# Changing a minibinder against shikimate kinase 1

Target, shikimate kinase 1 from Enterobacteriaceae: MMQPLYLVGPRGCGKTTIGMALAQATGFRFTDTDRWLQSYAQMSVADIVEKEGWEGFRVRETTALEAVSAPSTVVATGGGIILTEYNRRYMRRVGVVIYLCAPVATLVNRLEAEPEVELRPTLTGKPLNEEVREVLDQRDALYRENGALHY

Starting binder: MSEKELKENQLYYDVDLGYFILAFYSNSPEVLKELKTLFEALFKFGGDLEKIAKYMESKGYKFKYLKKKQ

All structures and effects here came from comparing computed predictions, not from measurement.

## Mutant 1

Binder Leu22, which paired its backbone with target Tyr99 and Cys101, changed to Val, and Leu38, which touched target Ile98, to Asp. Built from the starting design, the first incumbent, this mutant was predicted to be the far weaker binder and was dropped. It could not be placed reliably, perhaps because burying a charge against Ile98 is costly.

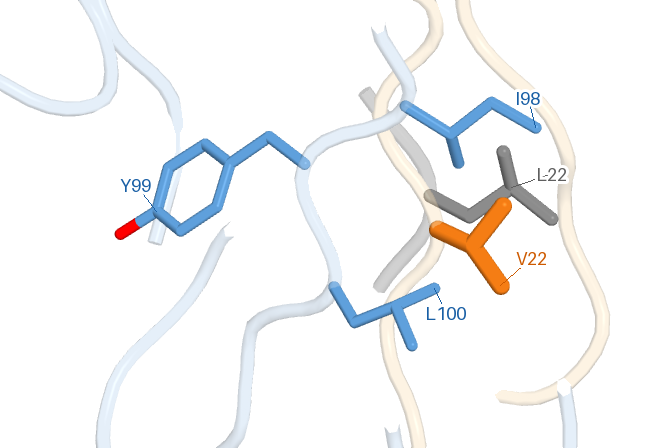
Leu22 to Val near target Ile98 and Tyr99, with the old side chain gray, the new orange and target residues blue. Dashes in these pictures mark polar contacts in a single prediction; the description keeps to bonds found in a majority of the models.

## Mutant 2

Binder Leu42 changed to Asp and Phe43 to Asn; both helix residues had touched target Met2, and Leu42 also Val96. With these changes, the modelled binder held far more loosely. It shifted, and Asp42 only grazed Val96 while Asn43 still met Met2, suggesting that this greasy patch needed the leucine.

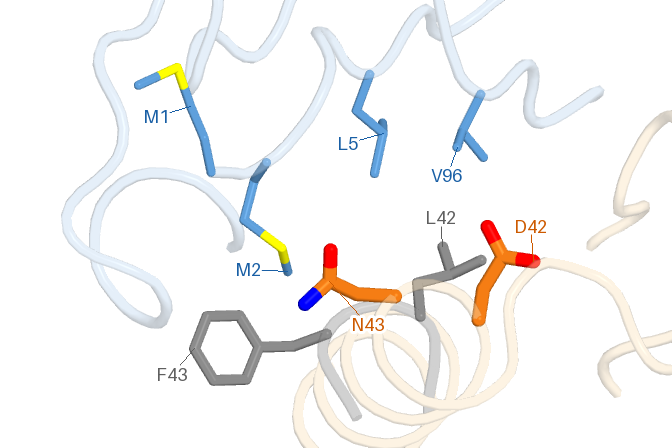
Leu42 to Asp and Phe43 to Asn near target Met2 and Val96.

## Mutant 3

Binder Asn27, without lasting contacts, changed to Ser, and Lys68, which grazed target Gly147, to Tyr. Modelling suggested that affinity stayed about level, so the incumbent stood. Tyr68 lay against target Arg144 and Glu145, but binder Leu17 left target Asn146, possibly offsetting that gain.

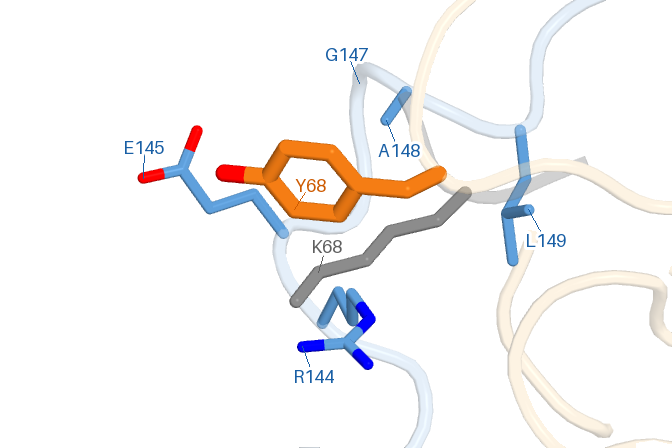
Lys68 to Tyr near target Arg144 and Glu145.

## Mutant 4

Binder Tyr13 changed to Asp, Gly18 to Gln and Phe20 to Tyr. Tyr13 had no steady partner, Gly18 brushed target Arg92, and Phe20 rested on target Val96 and Ile98. Predicted binding weakened greatly relative to the incumbent. No reliable placement emerged; added bulk at 18 or a buried hydroxyl at 20 may have disturbed the binding strand.

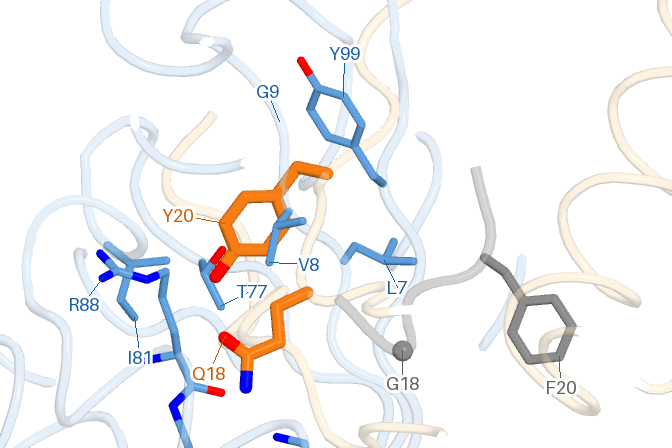
Phe20 to Tyr and Gly18 to Gln, overlaid on the incumbent's pose, near target Arg92 and Tyr99.

## Mutant 5

Binder Glu3 changed to Val and Ser28 to Tyr; neither had touched the target steadily. This mutant was the stronger predicted binder and became the incumbent. Val3 met target Cys101, Ala102 and Asp140, while Tyr28 reached from the helix to target Thr17 and Ile18. Either could have helped by burying more nonpolar surface.

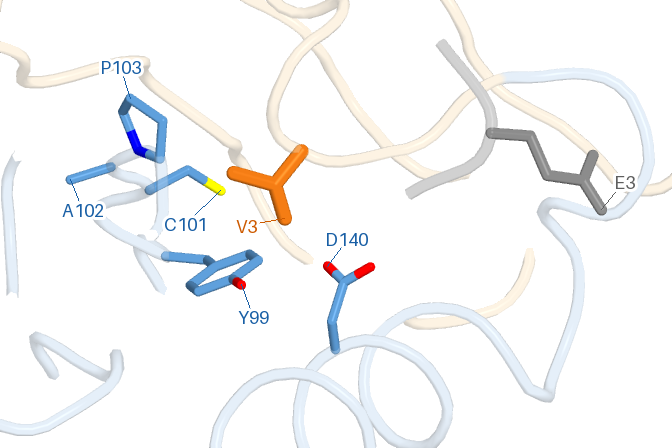
Glu3 to Val near target Cys101, Ala102 and Asp140, with the old binder overlaid on the new pose.

## Mutant 6

Binder Phe43, on target Met2, changed to Lys, and Gly47, a loop residue without steady contacts, to Asn. The modelled binder then held about as before, and neither change was kept. Asn47 hydrogen-bonded to target Gln3, and Lys43 still touched Met2, its hydrocarbon stem plausibly replacing the ring.

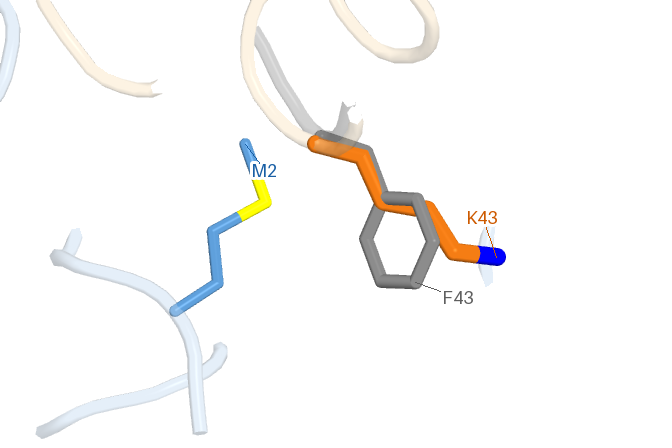
Phe43 to Lys beside target Met2.

## Mutant 7

Binder Ser2 changed to Asp, Tyr19 to Trp and Lys67 to Ser. Tyr19 had touched target Val97; the others only skimmed the target's C-terminal region. Modelling suggested a gain in affinity, and all three entered the incumbent. Trp19 contacted target Val8, Ile82, Arg88, Val97 and Tyr99. Asp2 met target His150, and binder Met1 paired its backbone with target Ala148 and His150. Both the better-filled pocket and the anchored N-terminus may have contributed.

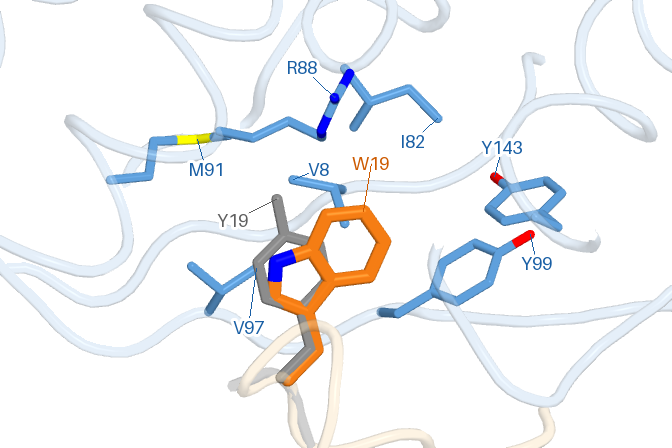
Tyr19 to Trp among target Val8, Ile82, Arg88 and Val97.

## Mutant 8

Binder Met1, newly anchored, changed to Arg; Val15, grazing target Arg92, to Pro; and Leu17, on target Asn146 and Gly147, to Arg. Predicted binding weakened relative to the incumbent. Pro15's backbone bonded to Arg92 and Arg17 met target Leu142 and Tyr143, but the binder's first three residues lost contacts, which probably outweighed those gains.

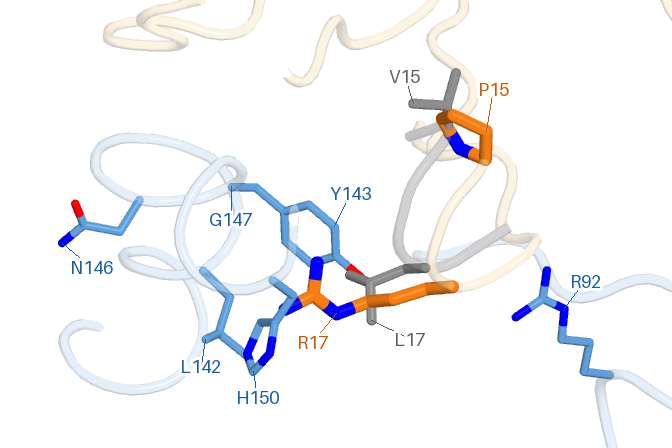
Leu17 to Arg and Val15 to Pro near target Arg92 and Tyr143.

## Mutant 9

Binder Leu6, on target Cys101 and Leu149, changed to Glu; pocket-filling Trp19 to Asn; and Phe24, on target Gly14, Ile18 and Arg110, to Lys. This was predicted to be a far weaker binder. Glu6 formed a salt bridge with target Arg144, but the binder shifted, Asn19 lost most pocket contacts, and binder Met1 came loose. Polar groups apparently could not replace the hydrophobic packing.

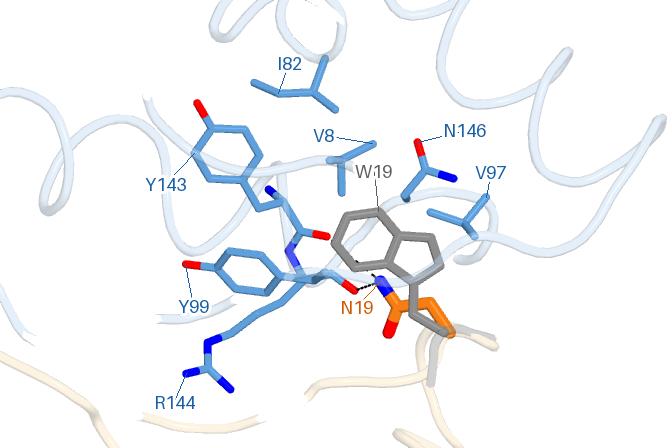
Trp19 to Asn near target Val97 and Arg144.

## Mutant 10

Binder Phe20, on target Val96 and Ile98, changed to Met, and Ala23, brushing target Cys101, to Lys. With both in place, modelled binding was far looser. Lys23 leaned on Cys101, and Met20 kept its backbone bonds but lost Val96, while binder Met1 detached. A flexible chain may have covered this surface less well than a ring.

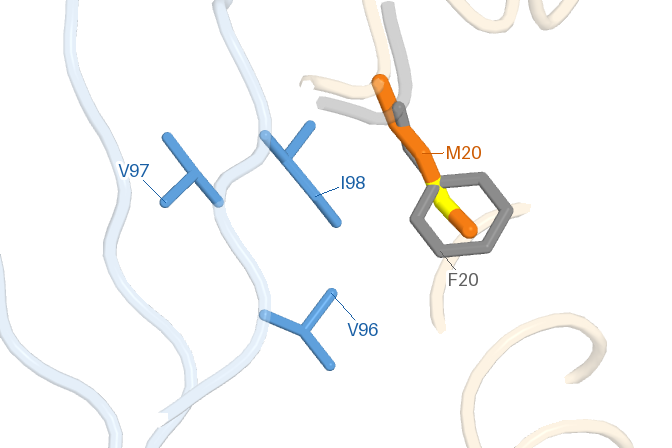
Phe20 to Met near target Val96 and Ile98.

## Mutant 11

Binder Gln10, without steady contacts, changed to Val, and Trp19, in its pocket, to Phe. Modelling suggested that affinity was retained, and the incumbent stayed. Val10 found no partner, while Phe19 still reached target Val8, Ile82, Arg88 and Val97, so a smaller nonpolar ring seemed sufficient.

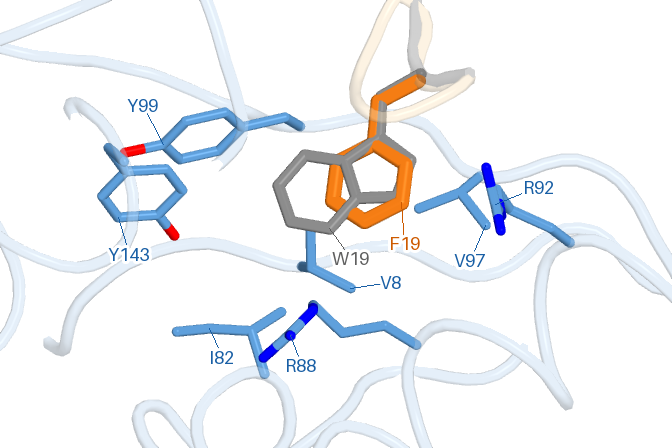
Trp19 to Phe among target Val8, Ile82 and Val97.

## Mutant 12

Binder Val3, on target Pro103, Leu149 and Tyr151, changed to Ile; Phe24, on target Gly14, Ile18 and Arg110, to Gly; and Ser67, grazing target Ala148, to Glu. Predicted binding was essentially unchanged, so the incumbent remained. Ile3 packed much like valine, and Gly24 preserved backbone bonds to target Cys101 and Arg110. Binder Tyr28 and Val31 picked up the missing ring's partners, perhaps compensating.

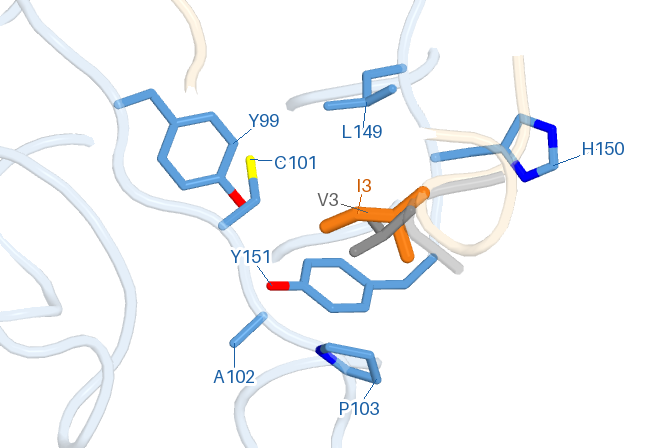
Val3 to Ile near target Cys101, Leu149 and Tyr151.

## Mutant 13

Binder Leu6, on target Cys101 and Leu149, changed to Val, and Ile21, on target Tyr99 and Leu149, to Phe. This mutant was the weaker predicted binder. Phe21 added target Ala148, but binder Met1 lost its bond there, and Val6 scarcely reached Leu149. Crowding at 21 or shortening at 6 could have been responsible.

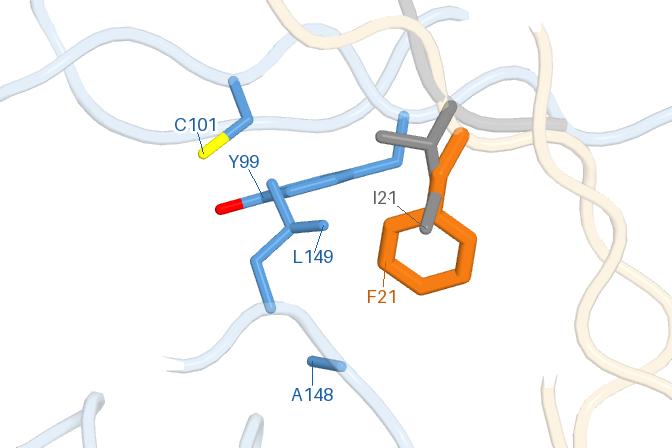
Ile21 to Phe near target Tyr99, Ala148 and Leu149.

## Mutant 14

Binder Tyr25, on target Ala102 and Pro103, changed to Thr, and Lys68, along target Glu145 to Gly147, to Ser. The modelled binder held much as before, and neither change was kept. Both positions gave up nearly all contact, suggesting that these loop interactions were dispensable or offset by new ones from binder Tyr28 and Val31.

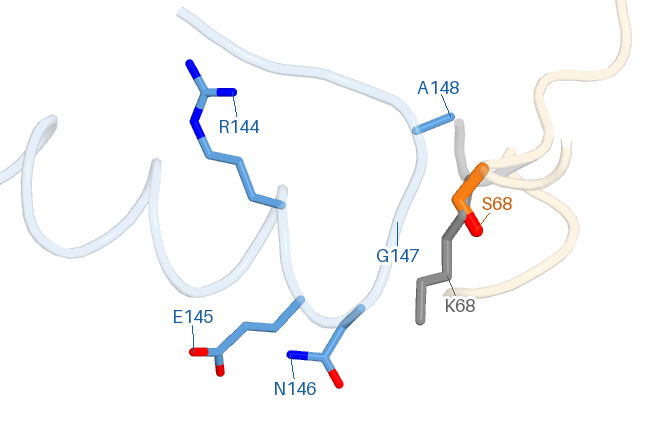
Lys68 to Ser near target Glu145 and Gly147.

## Mutant 15

Binder Val3, on the target's C-terminal tail, changed to Ile; Phe20, on target Val96 and Ile98, to Met; and Leu22, backbone-paired with target Tyr99 and Cys101, to Phe. Modelling suggested a large loss of affinity. Phe22 gained target Leu100, but Ile3 left the tail and Met20 again lost Val96. Since Ile3 had been tolerated earlier, the strand changes were likelier causes.

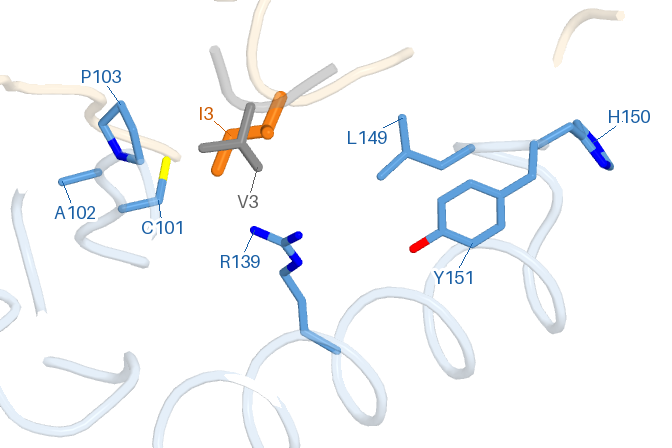
Val3 to Ile near target Cys101 and His150.

## Mutant 16

Binder Met1, along target Ala148 to His150, changed to Tyr, and Leu17, on target Asn146 and Gly147, to Glu. Predicted binding fell far below the incumbent's. Glu17 formed a salt bridge with target Arg88, but Tyr1 only brushed target Tyr143. The N-terminus lost its backbone pairing, probably the larger effect.

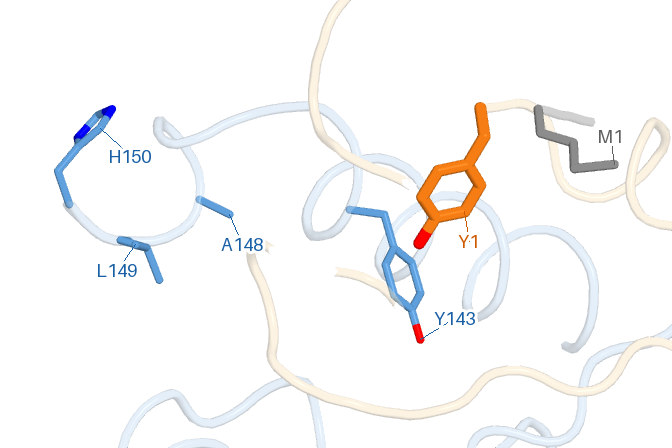
Met1 to Tyr near target Tyr143 and Leu149.

## Mutant 17

Binder Leu17, on target Asn146 and Gly147, changed to Trp, while Phe20 and Leu42, both on target Val96, each changed to Val. The modelled binder then held far more loosely. Trp17 spread onto target Arg88 and Tyr143, but both valines seemed too short to cover Val96, and N-terminal contacts also slipped.

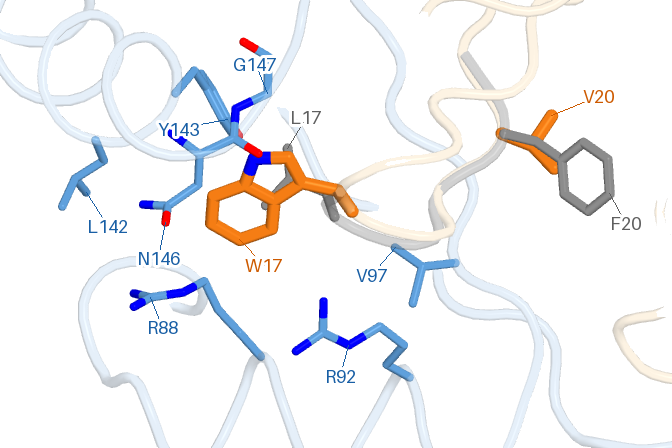
Leu17 to Trp and Phe20 to Val near target Arg88, Val97 and Tyr143.

## Mutant 18

Binder Trp19, in its pocket, changed to Gln; Phe24, on target Gly14, Ile18 and Arg110, to Tyr; and Leu66, on target Leu149, to Ile. Modelling suggested that the binder lost affinity. Tyr24 hydrogen-bonded to target Cys13 and Arg110, but Gln19 missed target Val8 and Ile82, and binder Ile66 and Met1 lost their hold. The lost packing likely outweighed the new bonds.

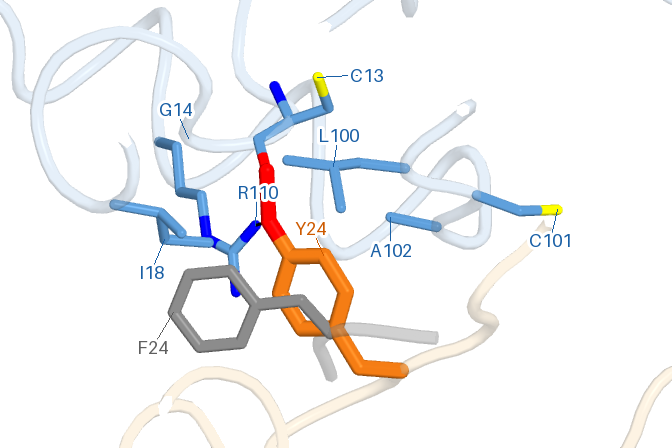
Phe24 to Tyr near target Cys13, Ile18 and Arg110.

## What the predictions favored

Mutant 7 was the best design, predicted to bind far better than the start. It carried Glu3 to Val and Ser28 to Tyr, plus Ser2 to Asp, Tyr19 to Trp and Lys67 to Ser.

Final binder: MDVKELKENQLYYDVDLGWFILAFYSNYPEVLKELKTLFEALFKFGGDLEKIAKYMESKGYKFKYLSKKQ

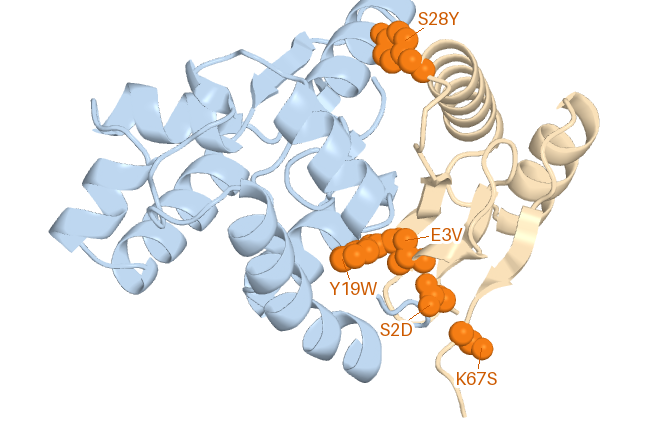
The final complex, with the target pale blue, the binder pale orange and changed side chains as orange spheres.

The predictions favored a binder strand paired through positions 20 and 22 with target Val97, Tyr99 and Cys101, carrying Trp or Phe at 19 and Phe at 20. Around it, they favored leucines at binder positions 6, 17, 38 and 42, Tyr28 against the target's helix, and Met1 with Val or Ile at 3 along the target's tail. Binder positions 24, 25, 43 and 68 were more forgiving.

Because changes came in groups, these single-position preferences remained inferences. The predictions argued against polar side chains at 19, charges at 38 or 42, replacing Phe20, and trading the N-terminal pairing for new contacts elsewhere.